The target is an NADPH-dependent FMN reductase-like domain-containing protein from Clostridium.

Target sequence: MKKIIIINGSPNKEGHTNKIVDSILEGINPNVEIKHINCYDMNINPCIDCKYCSKVLGECSIKDSMTDIYKHIQECDIIILASPMYFGMFPSPLKSLIDRCQVLWSKKFIFKQNTKERKQGIFIFNGGSSWNNMFNPMETIGKYFFNTLNCDISFKLYIDNTDINYNYINKHYDDILRCQNMINVEVH

Starting binder sequence: SYAEAVRRLPPDDPAIPEILKAIMMSQLRTGLPPTDDEIEVFREVARRAPDTPEGDLGRMMLS

A model of the two together, with the target as the first chain:
Amino acid sequence: MKKIIIINGSPNKEGHTNKIVDSILEGINPNVEIKHINCYDMNINPCIDCKYCSKVLGECSIKDSMTDIYKHIQECDIIILASPMYFGMFPSPLKSLIDRCQVLWSKKFIFKQNTKERKQGIFIFNGGSSWNNMFNPMETIGKYFFNTLNCDISFKLYIDNTDINYNYINKHYDDILRCQNMINVEVH
Amino acid sequence: SYAEAVRRLPPDDPAIPEILKAIMMSQLRTGLPPTDDEIEVFREVARRAPDTPEGDLGRMMLS
Repeated sequence: MKKIIIINGSPNKEGHTNKIVDSILEGINPNVEIKHINCYDMNINPCIDCKYCSKVLGECSIKDSMTDIYKHIQECDIIILASPMYFGMFPSPLKSLIDRCQVLWSKKFIFKQNTKERKQGIFIFNGGSSWNNMFNPMETIGKYFFNTLNCDISFKLYIDNTDINYNYINKHYDDILRCQNMINVEVH
Repeated sequence: SYAEAVRRLPPDDPAIPEILKAIMMSQLRTGLPPTDDEIEVFREVARRAPDTPEGDLGRMMLS
């Protein structure tokens, strides 16, 4: 059974990010295991730059919700990174999760523990307004994050203007279907 | 330049991950696209050592 982890940066279960994720999940094969990590519901302390993970393989000096999250990331086949844009970037609880993956960066780049298996990954970013390349900072961080997790980028779904266009599911219907199809290929 | 330094180092030199980390921190701090020098670093690591973490990072950042 394929495992999907959804790393969700939204504080609002009734918000746009969750509506977009729910619309994708409605069209995928139900024979999957889904682990939903809502960063606002977790105890994720910020990285303190202690350098412990550069000296002790696979461990952070801080023991909190991240301890189990590392295991869920390791076990999954598909990673969905889903987040609203707060001030041009990820909300701070999600950024704390990303920063704490310094543990996995050290494992890969300092301790040279490469896995041959590749995960497949999806960016789902939404923002209230619109400007050229508005998601580029989030995409740059997302690329470094997914590389750290040995995760290829299989799909990007960027939804702007959510403050004015409440019909964004219909506007992006074809993209949502393509995302569902990509997931259904991976899980079958 | 970082690209010249990478070219002069052996492909497995431990300074190369440190250069890549510095590029990452610069991009995160500024929010800007990679410079021409940084793009060339990604090309060099991907070309010279494609089956390493450094080569994989270079490949992903160029895509």

Every structure here is computed, and each change in binding reflects a prediction about the interface rather than a measurement.

## Mutant 1: L28E

Problem: Assess whether the binder swap L28E damages predicted binding.

Solution: It doesn't; predicted binding improves greatly. In helix 2, L28 rests against the target's I141. Glutamate keeps that contact and adds packing and a salt bridge with target K95, which probably outweighs having the target's acidic D99 nearby. Elsewhere, binder P17 meets target W105 and binder K21 hydrogen-bonds to target Q102, while binder R59 loses its salt bridge to target D152. This mutant becomes the template, the best design so far, on which new swaps are made.

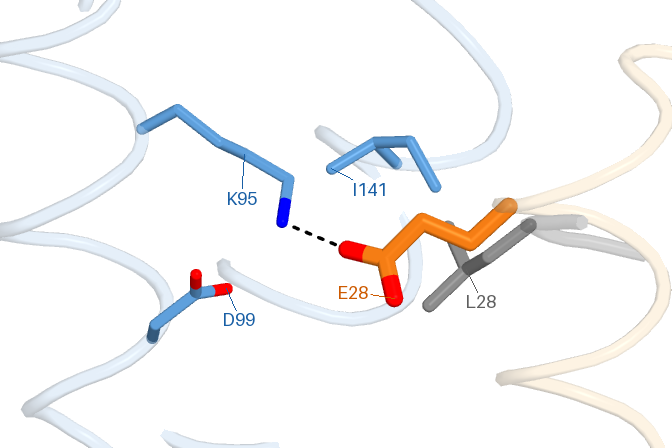
L28E beside target K95, D99 and I141, with the old side chain gray, the new one orange and target residues blue. In every panel, a dashed line is a polar contact in that particular model; the text counts only contacts that most of the models share.

## Mutant 2: F42H and R59L

Problem: Pick the right word for the predicted binding of the F42H/R59L mutant: stronger or weaker?

Solution: Weaker, by a wide margin. In the template, F42 in helix 3 only grazes target Y144, and R59 in helix 4 lies near the similarly charged target R118. Neither contact looks valuable, yet the mutant has no reliable docked position. The contacts don't explain this, and the template stays.

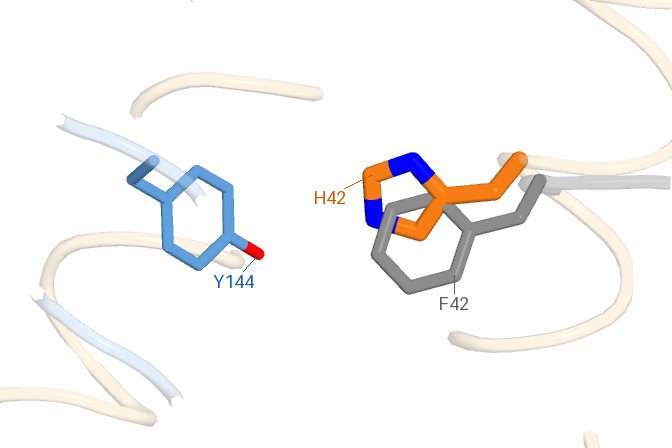
F42H near target Y144, with the mutant laid onto the template's pose.

## Mutant 3: K21Y

Problem: Describe the change in predicted affinity resulting from K21Y.

Solution: Predicted affinity falls. K21 in helix 2 hydrogen-bonds to target Q102 and lies against W105. Tyrosine does both and also packs on Q102, but binder P17 loses touch with W105. The rigid ring may fit less easily than flexible lysine, which is retained.

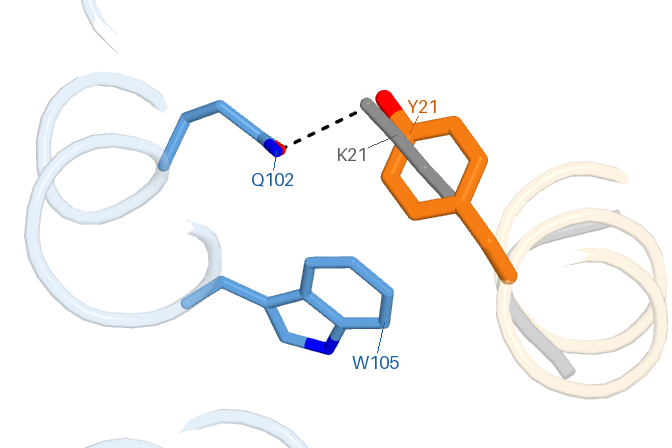
K21Y with target Q102 and W105.

## Mutant 4: M24Y and L57I

Problem: Does the M24Y/L57I mutant show enhanced predicted affinity over the template?

Solution: No, it is sharply diminished. Both original residues lean on target Y144. In helix 2, Y24 keeps that contact and adds target I141. In helix 4, I57 still touches target F109 and N147 but leaves Y144. Poorer packing around Y144 is a plausible cause, though the swaps cannot be judged separately. Neither is kept.

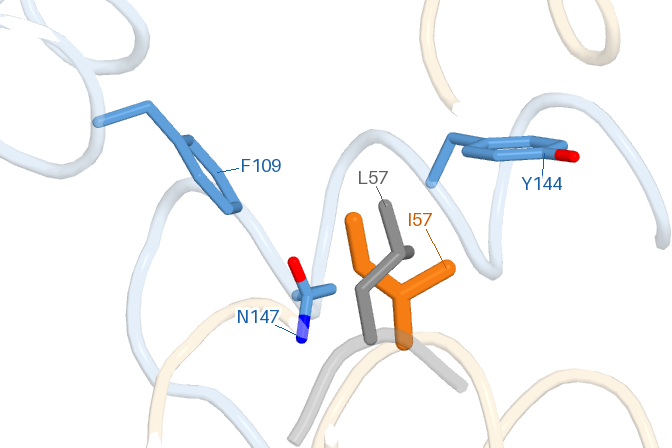
L57I with target F109, Y144 and N147.

## Mutant 5: E54A and R59I

Problem: What's the predicted verdict on E54A with R59I?

Solution: Unfavourable, with much weaker predicted binding. In helix 4, E54 packs against target F109 and forms a salt bridge with K112, which alanine cannot make. Isoleucine removes the charge of R59 near target R118. The mutant cannot be placed confidently on the target, and either swap could be responsible. The template stands.

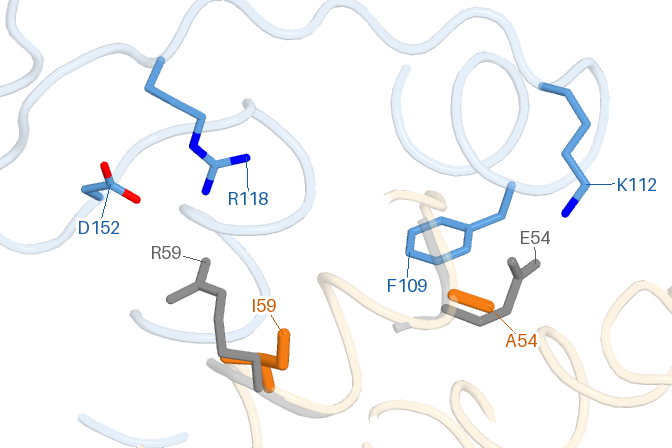
E54A and R59I, laid onto the template's pose, with target F109, K112, R118 and D152.

## Mutant 6: E28D and D56S

Problem: Tell me whether E28D with D56S affects predicted binding.

Solution: It doesn't appear to. The shorter D28 keeps the salt bridge to target K95 and the contact with I141, though it no longer packs on K95. In helix 4, S56 keeps aspartate's hydrogen bond to target N147 but gives up its salt bridges to K108 and R118. Target W105 trades binder P17 for L57. Those lost bridges seem dispensable in this combination, but with no gain the template stays.

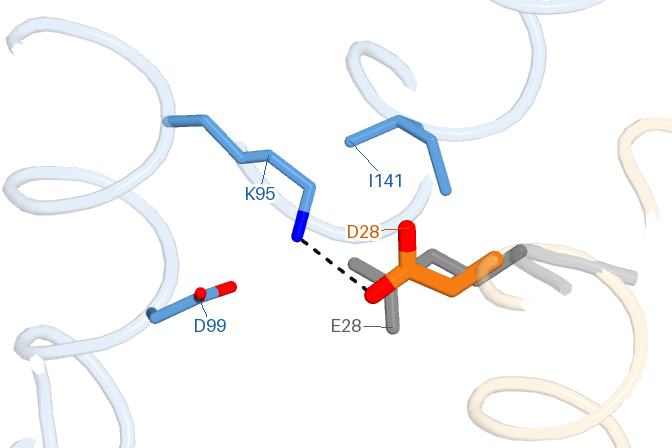
E28D with target K95, D99 and I141.

## Mutant 7: E54A and D56N

Problem: Assess whether E54A with D56N damages predicted binding.

Solution: It does; predicted binding suffers badly. Together the swaps neutralise the helix 4 acids that pair with target K112, K108 and R118, and no dependable binding arrangement emerges. This basic patch probably needs some opposing charge. Both swaps are dropped.

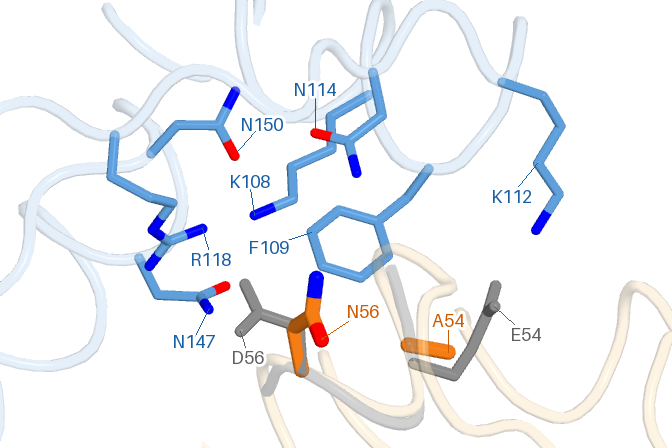
D56N and E54A, laid onto the template's pose, with target K108, F109, K112, N114, R118, N147 and N150.

## Mutant 8: Q27F

Problem: Is the Q27F mutant predicted to bind more strongly or more weakly?

Solution: Much more weakly. Q27 in helix 2 packs against target T140 and Y144 and hydrogen-bonds to Y144. Phenylalanine cannot make that bond and lies against target P137, T140 and I141 instead. Binder E28 also stops packing on target K95, D56 loses its bridge to target K108, and L57 leaves target F109. Glutamine seems to help seat the whole interface, so it stays.

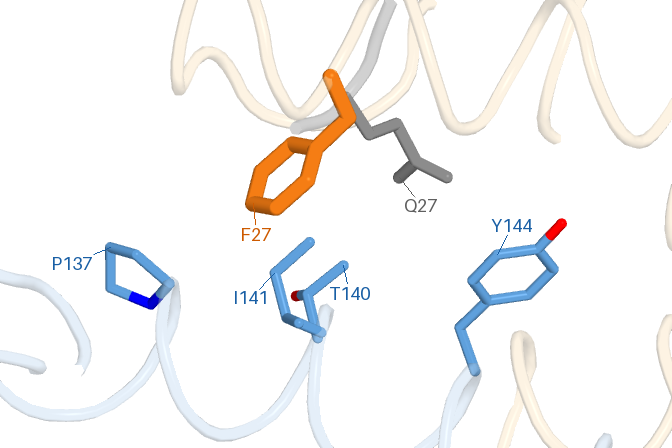
Q27F with target P137, T140, I141 and Y144.

## Mutant 9: L57M

Problem: Describe how predicted affinity changes with L57M.

Solution: Predicted affinity drops. Methionine touches the same target residues as leucine: F109, Y144 and N147. Across in helix 2, however, P17 leaves target W105, K21 loses its bond to target Q102, and E28 no longer packs on target K95. The longer side chain may shift how the binder sits. Leucine is kept.

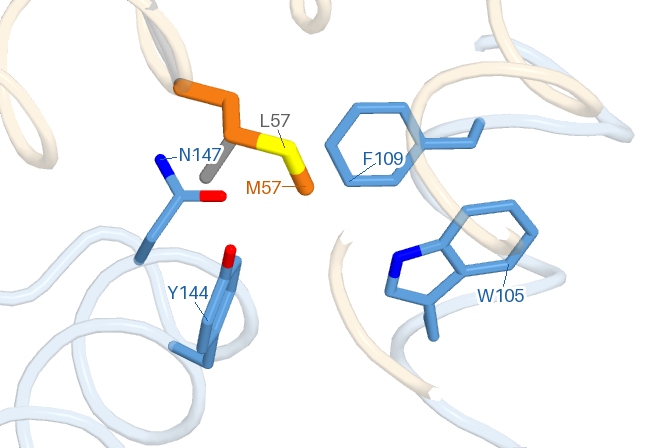
L57M with target W105, F109, Y144 and N147.

## Mutant 10: M24I

Problem: Is M24I predicted to enhance affinity over the template?

Solution: No, predicted affinity is greatly diminished. Isoleucine still touches target Y144, but binder Q27 loses its hydrogen bond to Y144 and its contact with T140, and E28 stops packing on target K95. New contacts, from binder M25, E28 and M60 to target Y144, M89 and D152 respectively, don't compensate. Branching near the backbone may disturb the fit of helix 2, and methionine stays.

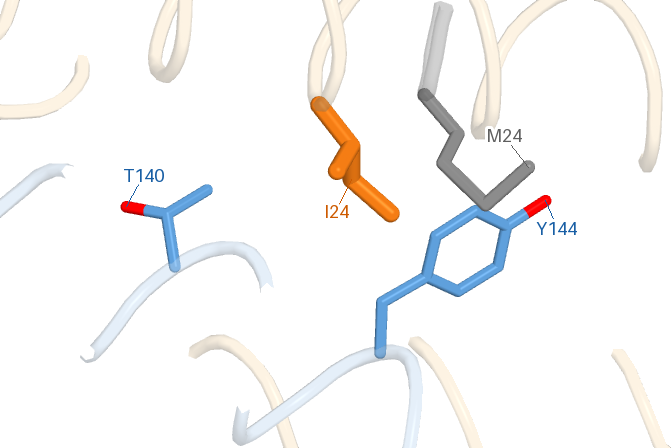
M24I with target T140 and Y144.

## Mutant 11: K21N and R59Y

Problem: What's the verdict on predicted binding for K21N with R59Y?

Solution: Strongly unfavourable. Asparagine may be too short to match lysine's reach to target Q102 and W105, while tyrosine puts an uncharged ring in place of R59 near target R118. The modelled placement is too uncertain to tell which matters, and the template is unchanged.

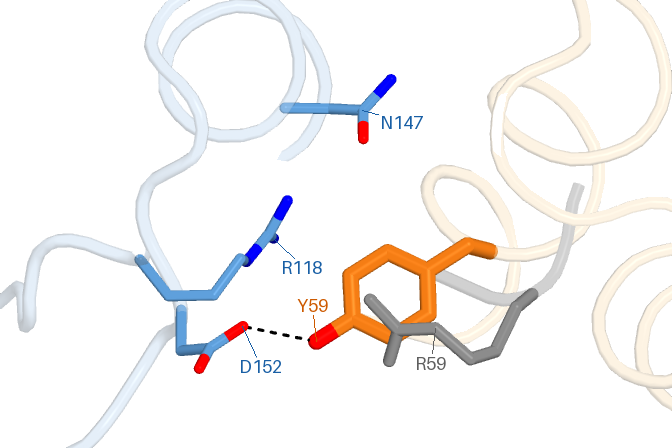
R59Y with target R118, N147 and D152.

## Mutant 12: D56W and L57N

Problem: Tell me whether D56W with L57N alters predicted binding.

Solution: It seems to: predicted binding weakens severely. A bulky ring replaces the acid facing target K108, R118 and N147, and a polar amide replaces the leucine against target F109 and Y144. Either mismatch could explain why no convincing complex forms. Neither swap goes forward.

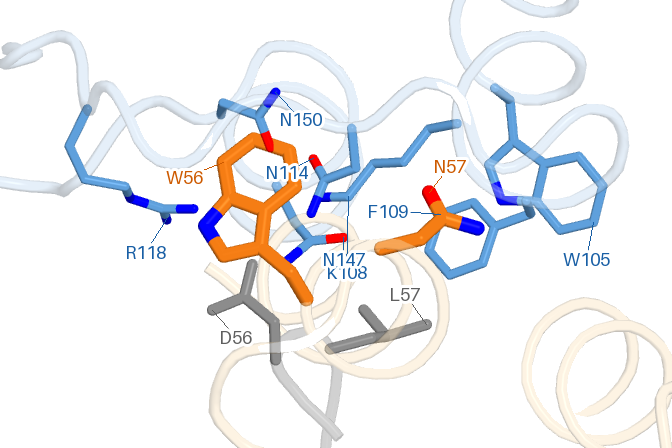
D56W and L57N, laid onto the template's pose, with target W105, K108, F109, N114, R118, N147 and N150.

## Mutant 13: E54D and R59E

Problem: Assess whether E54D with R59E harms predicted binding.

Solution: It does, heavily. Aspartate keeps the charge of E54 but has less reach toward target F109 and K112. Glutamate at 59 might attract target R118, yet could repel D152, the partner of R59 in the starting design. With no trustworthy pose, these remain guesses, and the template holds.

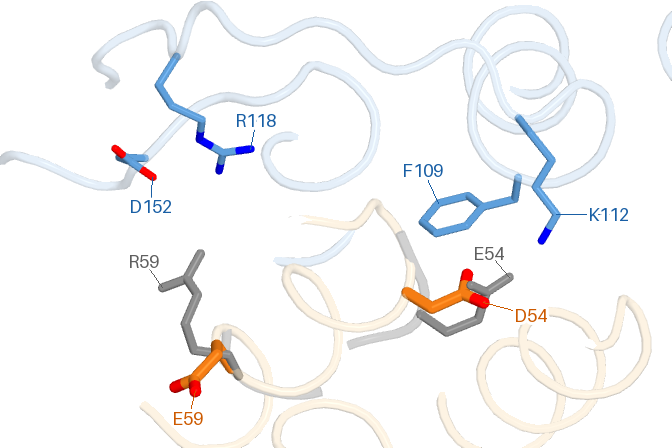
E54D and R59E with target F109, K112, R118 and D152.

## Mutant 14: E28P and D56E

Problem: Pick the word for the E28P/D56E mutant's predicted binding: stronger or weaker?

Solution: Weaker, and markedly so. Proline, which tends to distort helices, gives up target K95 and I141 and makes no lasting contact. E56 keeps the bridges to target K108 and R118 but loses the bond to N147. Binder K21 also loses its bond to target Q102, and Q27 leaves target T140. Proline is the likelier culprit, though it is not tested alone. Both swaps are discarded.

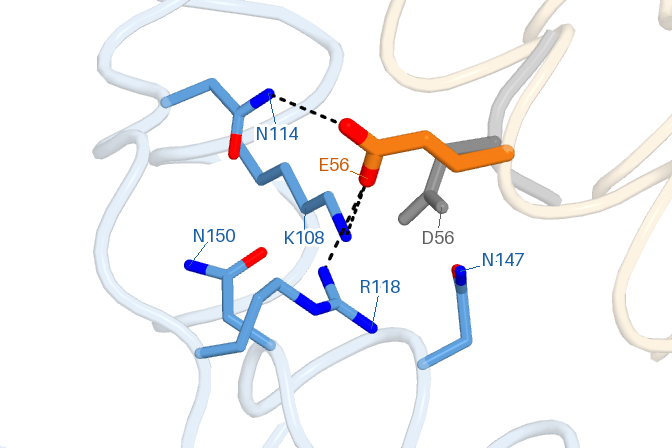
D56E with target K108, N114, R118, N147 and N150.

## Mutant 15: E28R

Problem: Describe the effect of E28R on predicted affinity.

Solution: Predicted affinity falls steeply. Arginine forms a salt bridge with target D99, but it brings positive charge beside K95 and loses the packing on K95 and I141. Binder M24 gains target W105, while P17 loses it and K21 loses its bond to target Q102. Pairing with K95 while covering I141 appears to be the better arrangement, so E28 stays.

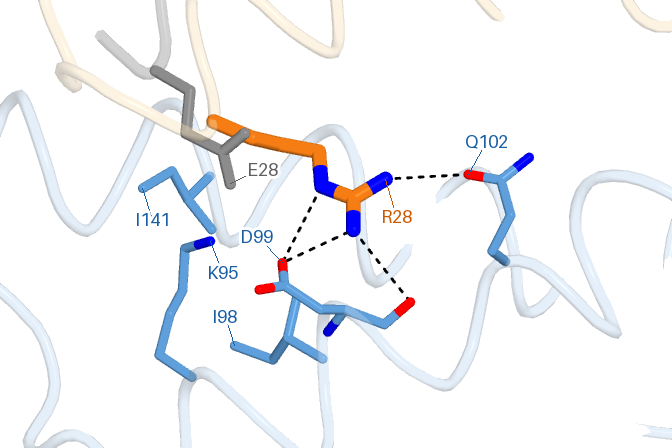
E28R with target K95, I98, D99, Q102 and I141.

## Mutant 16: M24I and D56S

Problem: Does the M24I/D56S mutant show higher predicted affinity than the template?

Solution: No, far lower. The swaps change the packing on target Y144 and remove the charge facing target K108 and R118, and the binder finds no credible position. M24I is damaging alone and D56S is tolerated alongside E28D, so isoleucine is the stronger suspect. The template remains.

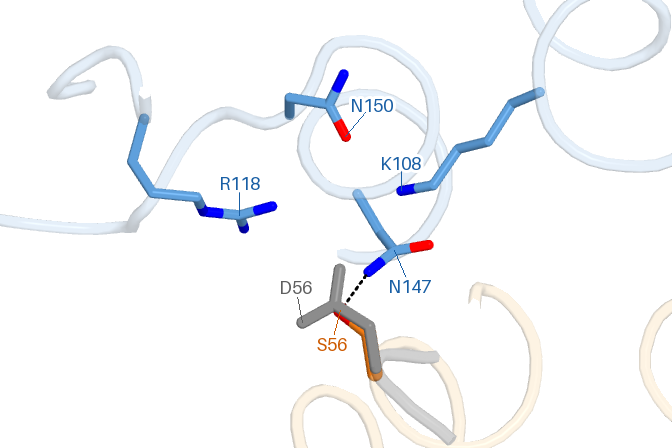
D56S with target K108, R118, N147 and N150.

## Mutant 17: P17A and S63D

Problem: What's the predicted verdict on P17A with S63D?

Solution: Favourable: predicted binding improves. In helix 2, alanine keeps proline's contact with target W105 and adds F109. At the binder's tail, S63 makes a backbone hydrogen bond to target K143, whereas D63 only brushes that residue. A small, helix-friendly residue nestling against aromatic rings may explain the gain, but neither swap is tested alone. Both enter the template.

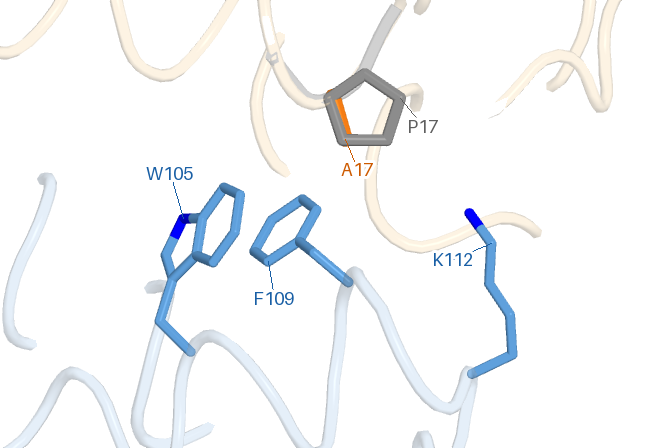
P17A with target W105, F109 and K112.

## What the target wants

The best design carries P17A, L28E and S63D. It has a confidently modelled interface and is predicted to bind far better than the starting binder.

Final binder sequence: SYAEAVRRLPPDDPAIAEILKAIMMSQERTGLPPTDDEIEVFREVARRAPDTPEGDLGRMMLD

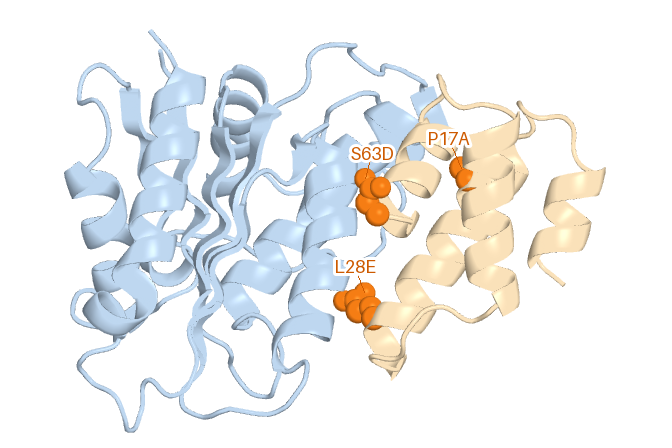
The final complex, with the target pale blue, the binder pale orange and side chains that differ from the start as orange spheres.

The predictions favour an interface carried by binder helices 2 and 4. In helix 2, the clearest preference is an acid at 28 that pairs with target K95 while covering I141. They also favour flexible methionine at 24 and hydrogen-bonding glutamine at 27 against target Y144, and lysine at 21 for target Q102 and W105. Alanine at 17, against target W105 and F109, is supported only in combination with D63.

In helix 4, they favour leucine at 57 against target F109 and Y144, and acids at 54 and 56 facing target K112, K108 and R118, although serine at 56 is tolerated in one pairing. R59, which bridges to target D152 in the final design, is safest kept: every mutant replacing it fares badly, though always with a second swap. Binder P53, M60 and M61 supply further packing and are untested.

The predictions argue against arginine or proline at 28, aromatic rings at 21 or 27, and neutralising both 54 and 56. They also discourage seemingly mild hydrophobic swaps at 24 and 57, which can keep their own contacts while loosening others.